Redesigning a minibinder against AhpD

The target was the bacterial alkyl hydroperoxide reductase AhpD.

Target sequence: MAGVKLYNKSGDEKAVRIQQGIEKKFGFVPEVFQAMGRNGEFLERVLGIAEVAGKGLDPKTKELIIIAVSAVNGCEYCLDAHRSAALAAGVTDEEITAALEVAASISLFNNFNKAISLKSDLKSK

Starting binder sequence: RGFFDFRSDEELERTARRLVDALAERFPPREQLELAAHVYFANGGPSSPDGDRFAEAIRRLVQ

Predicted starting complex, target first:
């Protein structure tokens, strides 16, 4: 359950209309879109970004990127959803683990390089 | 090809069933629907030609 207020009948007409469309399609409104329901302009644009994000990537690649990013950011809800999406797209559990290994590896270098104040050598003149 | 760009009704049904089966391993029906809806919107389902048919398949398979 969400830890913030959910808006199902807000005074924002655009948000209500979008939520009604979602309910017609699924029989309910996911809580994330209820939490966004106080601002229909934001809700509309969030859905719009999702519609265009990653255009040109095959579904397997897109899901593995989402899993890696979700793991580093610590979103268990996102991991639960996108492990299932990845499997549906033909990703294996072994490939999911491999993506997590990559996420862990680059995170190590990200933190280490930051800690030692690593700079680009290309600025030397 | 996008997530909802299916070559046949059989591919659409198979993908929907795989999604629901994976969710059903860990979650009860209500959570299956919520997580499947998340996947749908994260992958641009509303603007996809097969999006509505996929959403219907999910609802039928979970319920």
């Amino acid at each position: 359950m969400a830890g913030v207020k959910l808006y199902n009948k807000s005074g924002d007409e655009k948000a209500v209309r979008i939520q009604q469309g979602i309910e017609k399609k699924f029989g309910f409104v996911p809580e994330v879109f209820q939490a966004m329901g106080r601002n229909g302009e934001f809700l509309e644009r969030v859905l719009g970004i999702a519609e265009v994000a990653g255009k040109g990537l095959d579904p397997k690649t897109k899901e593995l990127i989402i899993i890696a990013v979700s793991a580093v950011n610590g979103c268990e809800y996102c991991l639960d959803a996108h492990r299932s999406a990845a499997l549906a797209a033909g990703v294996t559990d072994e490939e999911i683990t491999a993506a997590l290994e990559v996420a862990a590896s680059i995170s190590l270098f990200n933190n280490f390089n930051k800690a030692i104040s690593l700079k680009s050598d290309l600025k030397s003149k | 090809r996008g997530f909802f760009d299916f070559r046949s009704d059989e591919e659409l049904e198979r993908t929907a069933r795989r999604l629901v089966d994976a969710l059903a391993e860990r979650f009860p029906p209500r959570e299956q629907l919520e997580l499947a809806a998340h996947v749908y919107f994260a992958n641009g389902g509303p603007s996809s030609p097969d999006g509505d048919r996929f959403a219907e398949a999910i609802r039928r398979l979970v319920q």

All structures and binding outcomes described here were computed, not measured.

The first trial combined p.Arg26Tyr, p.Leu33Phe, p.Ala55Leu and p.Arg59Tyr in the binder. Arg26 had formed a salt bridge with target Asp80, Leu33 touched target Phe28, and Ala55 and Arg59 met target Phe26, with Ala55 also reaching target Lys25. Introducing these changes decreased predicted affinity, and the starting sequence remained the working design. Tyr59 gained a backbone hydrogen bond to target Phe26, but the salt bridge and the Lys25 contact disappeared, perhaps outweighing it.

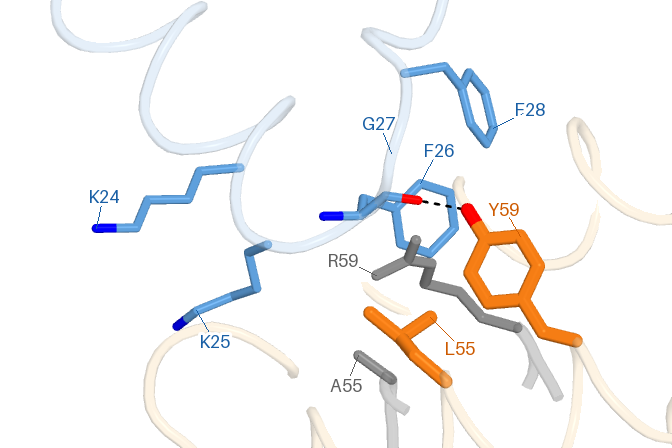
Changes p.Arg59Tyr and p.Ala55Leu, with old side chains gray, new ones orange and target residues, including Lys25 and Phe26, blue. Only one of the repeated predictions is pictured each time, with dashes for its possible hydrogen bonds; the description keeps to bonds found in a majority of the models.

Trial 2 made p.Phe3Trp at a loop residue resting on target Pro59 and Ala85. The variant showed essentially no change in computed affinity and was set aside. The indole kept both contacts and hydrogen-bonded to target Glu63, apparently too little to matter alone.

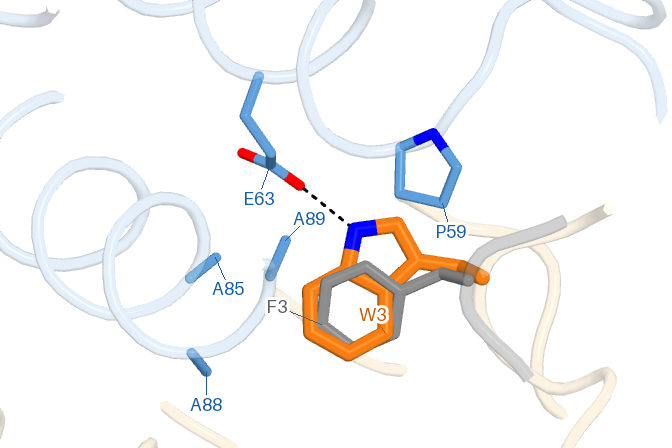
Change p.Phe3Trp beside target Pro59, Glu63 and Ala85.

Trial 3 joined p.Phe3Trp to p.Ala42Ser and p.Pro46Asp. The Ala42 backbone had hydrogen-bonded to target Lys62, while Pro46 grazed target Glu51. The modeled interaction was strengthened, and all three changes entered the working design. Trp3 again bonded to target Glu63, Ser42 bonded to target His82, and Asp46 formed a salt bridge with target Lys25. Since tryptophan alone had been neutral, the gain probably required one or both of its companions.

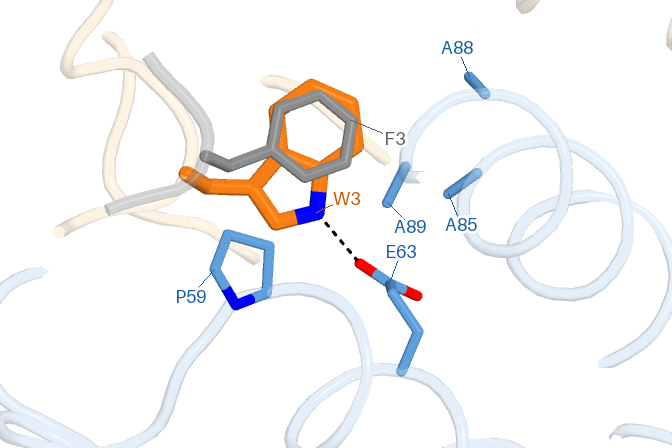
Change p.Phe3Trp among target Pro59, Glu63, Ala85 and Ala89.

Trial 4 comprised p.Arg18His, p.Tyr40Arg, p.Phe41Trp and p.Arg59Leu. Arg18 had touched target Ala88, and Arg59 target Lys24 and Phe26. In helix 2, Tyr40 lay against target Lys25 and Phe26, and Phe41 among target Ile22, Phe26, Phe33 and Leu47. As modeled, the set appeared to impair binding severely and was dropped. No reliable arrangement emerged, so crowding by the larger Trp41 was only one possible cause.

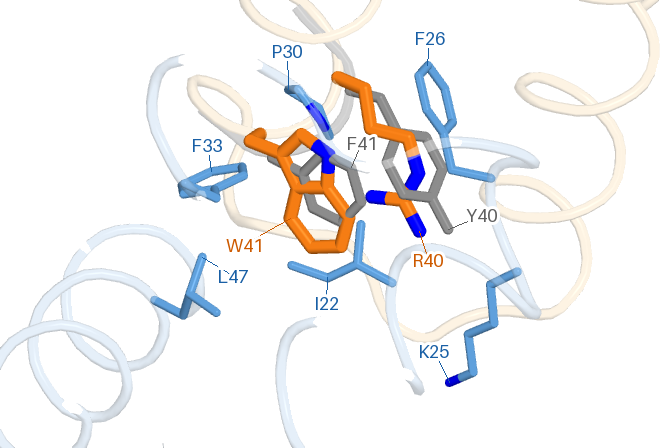
Changes p.Phe41Trp and p.Tyr40Arg near target Ile22, Lys25, Phe26 and Phe33.

Trial 5 reversed a charge in helix 2 with p.Glu34Arg, where glutamate had touched target Phe28. The variant and the working design were predicted to bind about equally, so the change was not kept. Arginine met the same ring, suggesting that the sign of the charge mattered little.

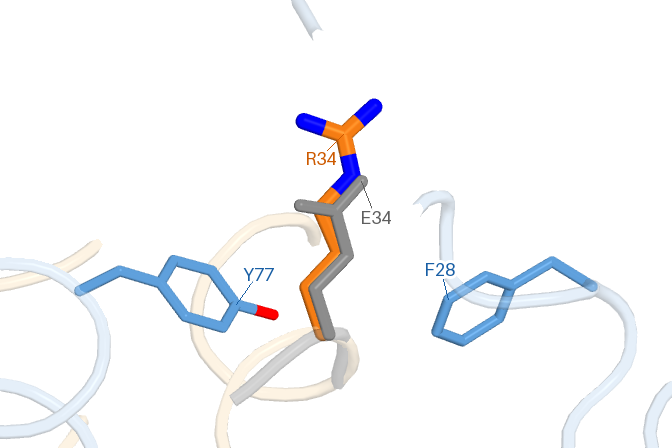
Change p.Glu34Arg beside target Phe28 and Tyr77.

Trial 6 combined p.Glu34Arg with p.Ala22Val, p.Arg53Lys and p.Ala55Val. Ala22 had contacted target Ser84 and Leu87, Ala55 target Lys25 and Phe26, and Arg53 nothing consistently. Introducing the four changes increased predicted affinity, and all were carried forward. The valines kept the alanines' partners, while binder Trp3 reached target Ala89 and binder Arg59 bonded to the backbone of target Lys25 and Phe26. Fuller packing by valine was a plausible reason, though neither valine was tested alone.

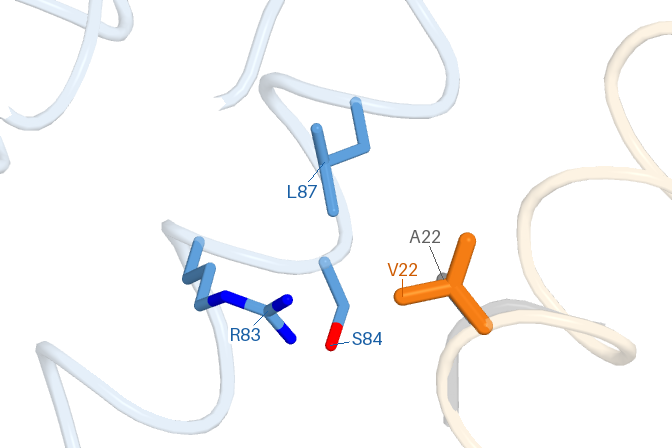
Change p.Ala22Val facing target Arg83, Ser84 and Leu87.

Trial 7 made p.Thr15Trp, p.Tyr40Asp and p.Gly44Leu. Thr15 had only brushed target Ala88, and Gly44 target Ala50 and Glu51, whereas Tyr40 covered target Lys25 and Phe26. The result was a large loss in computed affinity, and the set was discarded. The binder could not be placed with confidence. Losing the aromatic ring or adding bulk at two small positions might have been responsible.

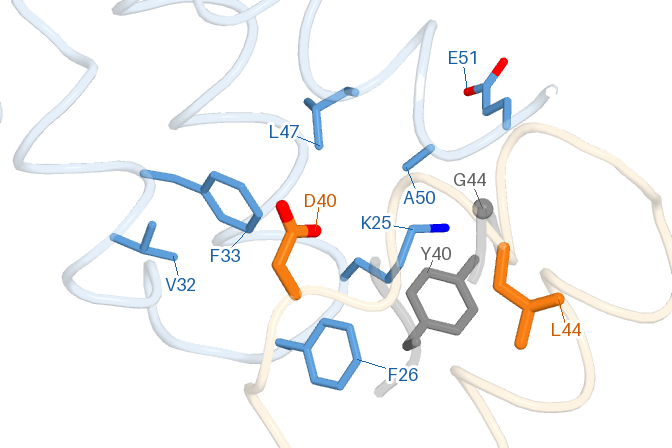
Changes p.Tyr40Asp and p.Gly44Leu, overlaid on the earlier design's pose, near target Lys25, Phe26, Ala50 and Glu51.

Trial 8 comprised p.Leu19Asn, p.Leu33Met, p.Leu35Ile and p.Arg59Tyr. Leu19 had touched target Ser84 and Ala88, Leu33 target Phe28, Leu35 target Tyr77, Asp80 and Ala81, and Arg59 target Lys25 and Phe26. The predicted interaction was greatly weakened, and nothing was kept. The structure was too uncertain to assign contacts, although polar asparagine may have suited a packing position poorly.

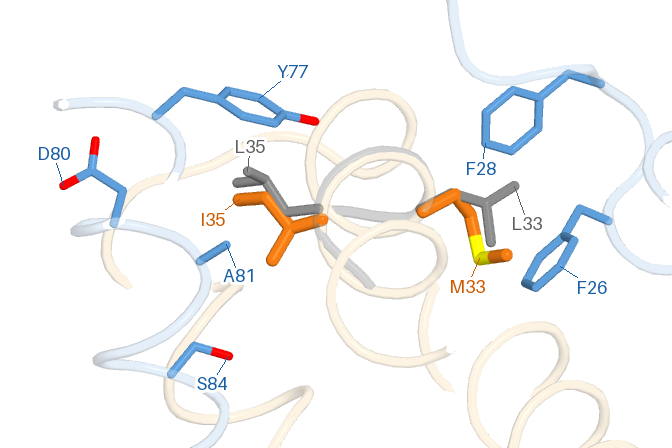
Changes p.Leu35Ile and p.Leu33Met near target Phe28, Tyr77, Asp80 and Ala81.

Trial 9 combined p.Trp3Tyr, p.Phe41Gln, p.Asn43Phe and p.Ser47Asp. Trp3 had bonded to target Glu63, Phe41 occupied the hydrophobic cluster around target Phe33, Asn43 bonded to target Lys62 and Glu63, and Ser47 touched target Glu51. In the model, these changes appeared to impair binding greatly and were rejected. No trustworthy complex resulted. Glutamine among nonpolar residues and aspartate beside a glutamate were both possible liabilities.

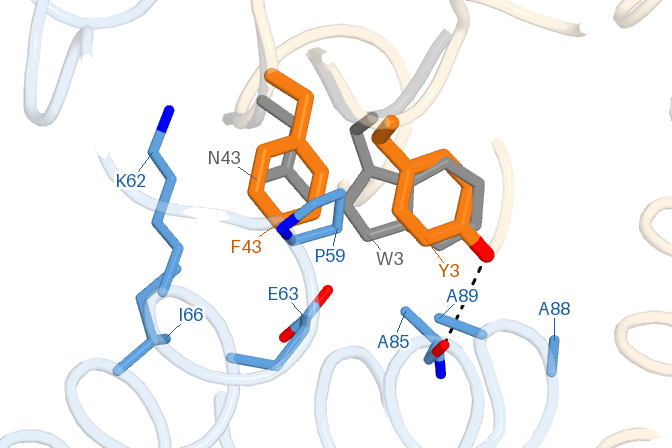
Changes p.Trp3Tyr and p.Asn43Phe near target Pro59, Lys62 and Glu63.

Trial 10 made p.Leu19Ile in helix 1, where leucine lay against target Ser84 and Ala88. The variant was predicted to bind more tightly than the working design and replaced it. Isoleucine kept the same partners, and binder Trp3 lost target Ala89, so the contacts did not explain the gain.

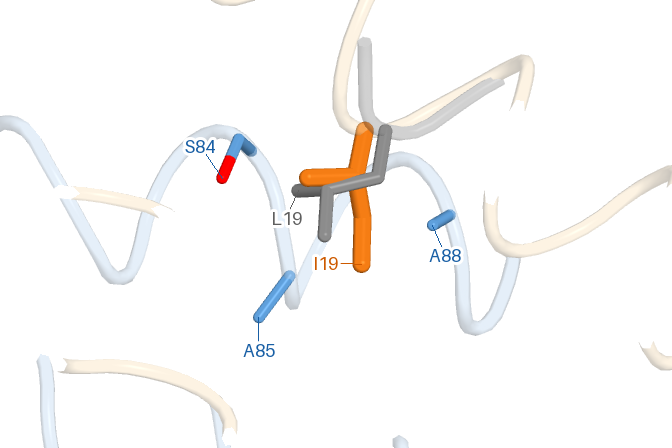
Change p.Leu19Ile facing target Ser84, Ala85 and Ala88.

Trial 11 tested p.Leu33Phe alone, at a helix 2 residue touching target Phe26 and Phe28. Introducing it decreased predicted affinity, and leucine stayed. Phenylalanine retained both partners, but among other shifts binder Phe41 left target Leu47 and binder Arg59 no longer lay against target Phe26. The larger ring may have disturbed neighboring packing.

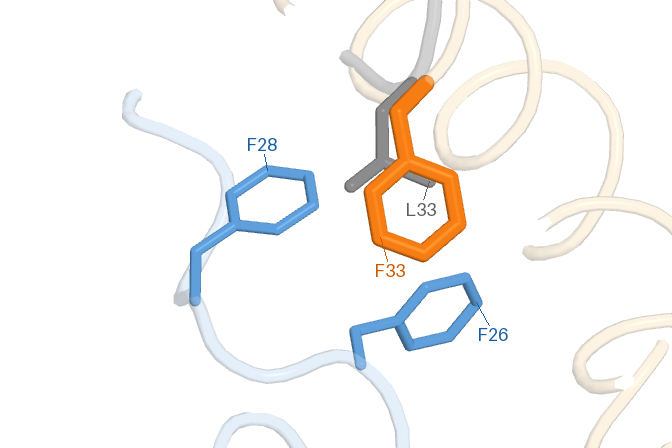
Change p.Leu33Phe beside target Phe26 and Phe28.

Trial 12 made p.Leu23Phe in helix 1, where leucine touched target Ser84. The variant showed a large loss in computed affinity and was dropped. The ring reached target Ala81 as well, and polar contacts appeared elsewhere, but binder Leu33 lost target Phe26 and binder Leu35 lost target Asp80. The extra bulk perhaps displaced helix 2.

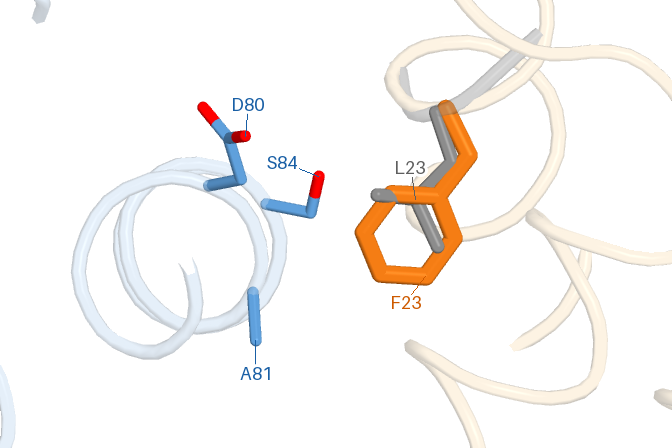
Change p.Leu23Phe facing target Asp80, Ala81 and Ser84.

Trial 13 applied p.Tyr40Val to the ring covering target Lys25 and Phe26. The modeled interaction was greatly weakened, and tyrosine stayed. Valine reached only Phe26, and binder Leu33, Ala37 and Phe41 each lost a hydrophobic partner. The ring probably supported this whole patch, consistent with the sets containing arginine or aspartate here.

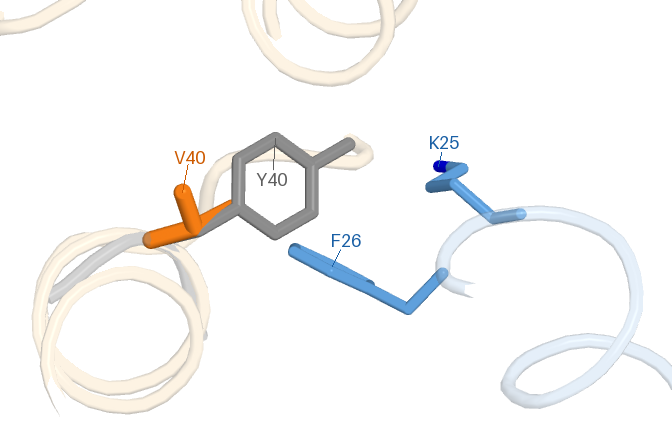
Change p.Tyr40Val beside target Lys25 and Phe26.

Trial 14 made p.Asn43Leu in helix 2, where asparagine hydrogen-bonded to target Lys62 and Glu63. As modeled, the change appeared to enhance binding, and it joined the working design. Leucine gave up those bonds and settled against target Lys62 and His82, while binder Trp3 regained target Ala89 and binder Glu25 paired with target Arg83. Hydrogen bonds must compete with water, so nonpolar packing may have been worth more here.

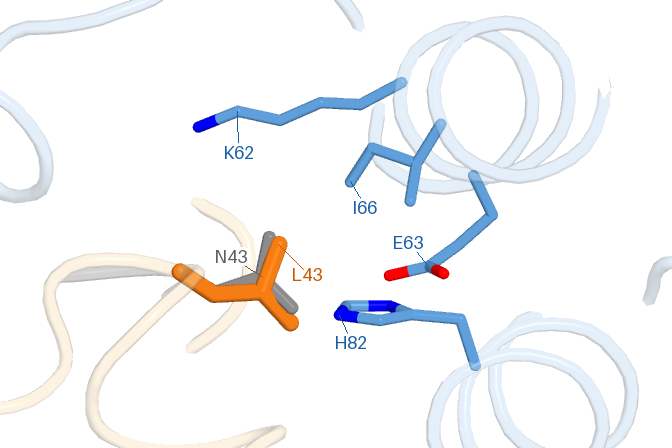
Change p.Asn43Leu among target Lys62, Glu63, Ile66 and His82.

Trial 15 made p.Ser47Gly at the loop residue touching target Glu51. The variant was expected to bind about as well as the working design, which was retained. Glycine scarcely reached Glu51, and the salt bridge from binder Glu25 to target Arg83 vanished, suggesting that neither contact contributed much.

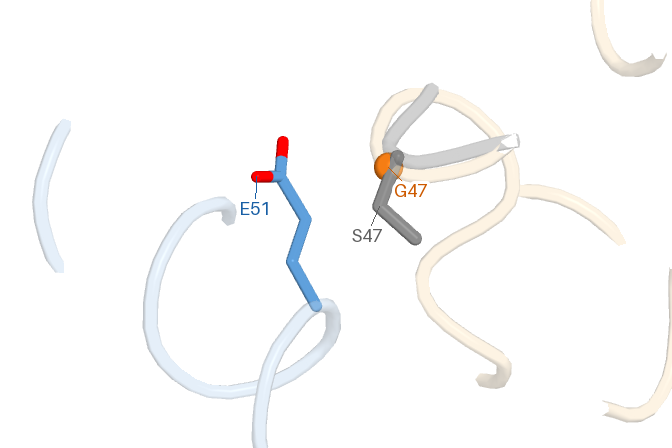
Change p.Ser47Gly beside target Glu51.

Trial 16 combined p.Arg18Lys, p.Phe27Ile, p.Leu35Phe and p.Arg59Gln. Arg18 had touched target Leu87 and Ala88, Phe27 target Asp80, Leu35 target Tyr77, Asp80 and Ala81, and Arg59 target Lys25 and Phe26. Introducing the set sharply decreased predicted affinity, and it was discarded. Most contacts survived and some were added, but Gln59 stopped packing against target Phe26 and binder Ala37 lost target Phe28. These shifts did not clearly explain so large a loss.

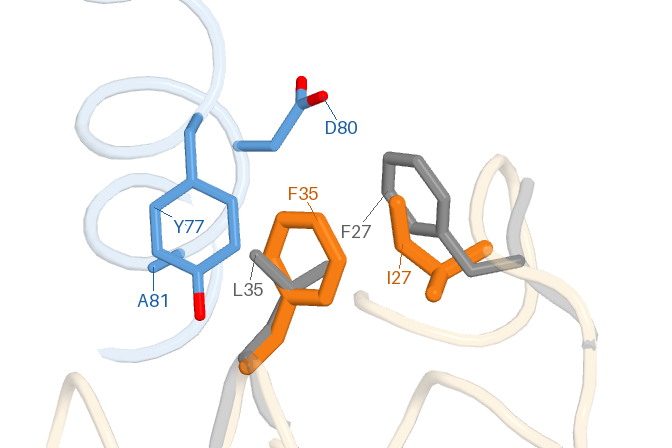
Changes p.Leu35Phe and p.Phe27Ile near target Tyr77, Asp80 and Ala81.

The best design was therefore that of trial 14, predicted to bind far better than the start. It carried p.Phe3Trp, p.Leu19Ile, p.Ala22Val, p.Glu34Arg, p.Ala42Ser, p.Asn43Leu, p.Pro46Asp, p.Arg53Lys and p.Ala55Val.

Final binder sequence: RGWFDFRSDEELERTARRIVDVLAERFPPREQLRLAAHVYFSLGGDSSPDGDKFVEAIRRLVQ

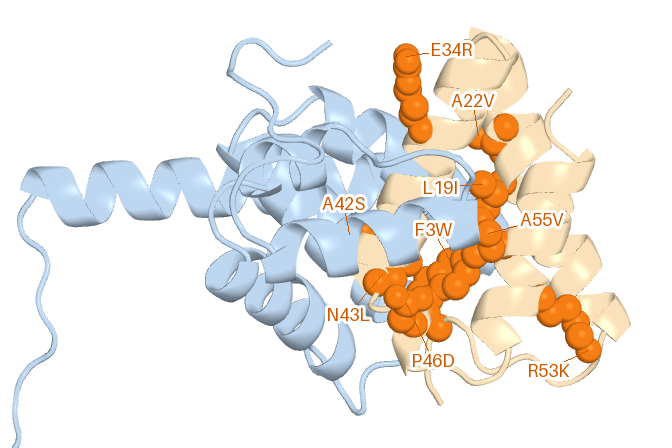
The final complex, with the target pale blue, the binder pale orange and side chains differing from the start as orange spheres.

Overall, the predictions favored a binder centered on helix 2, with aromatic Tyr40 over target Lys25 and Phe26, Phe41 in the adjacent hydrophobic cluster, and aliphatic Leu43 against target Lys62 and His82. Along target Ser84, Leu87 and Ala88, they favored moderately sized aliphatic side chains at binder positions 19, 22 and 23. Binder Trp3, Ser42 and Asp46 supplied polar partners for target Glu63, His82 and Lys25, although these, like Val22 and Val55, gave predicted gains only in combinations. Binder Arg26, Leu35, Phe41 and Arg59 seemed worth preserving, also on evidence from combined changes. The clearest things to avoid were phenylalanine at binder positions 23 and 33 and loss of the ring at position 40.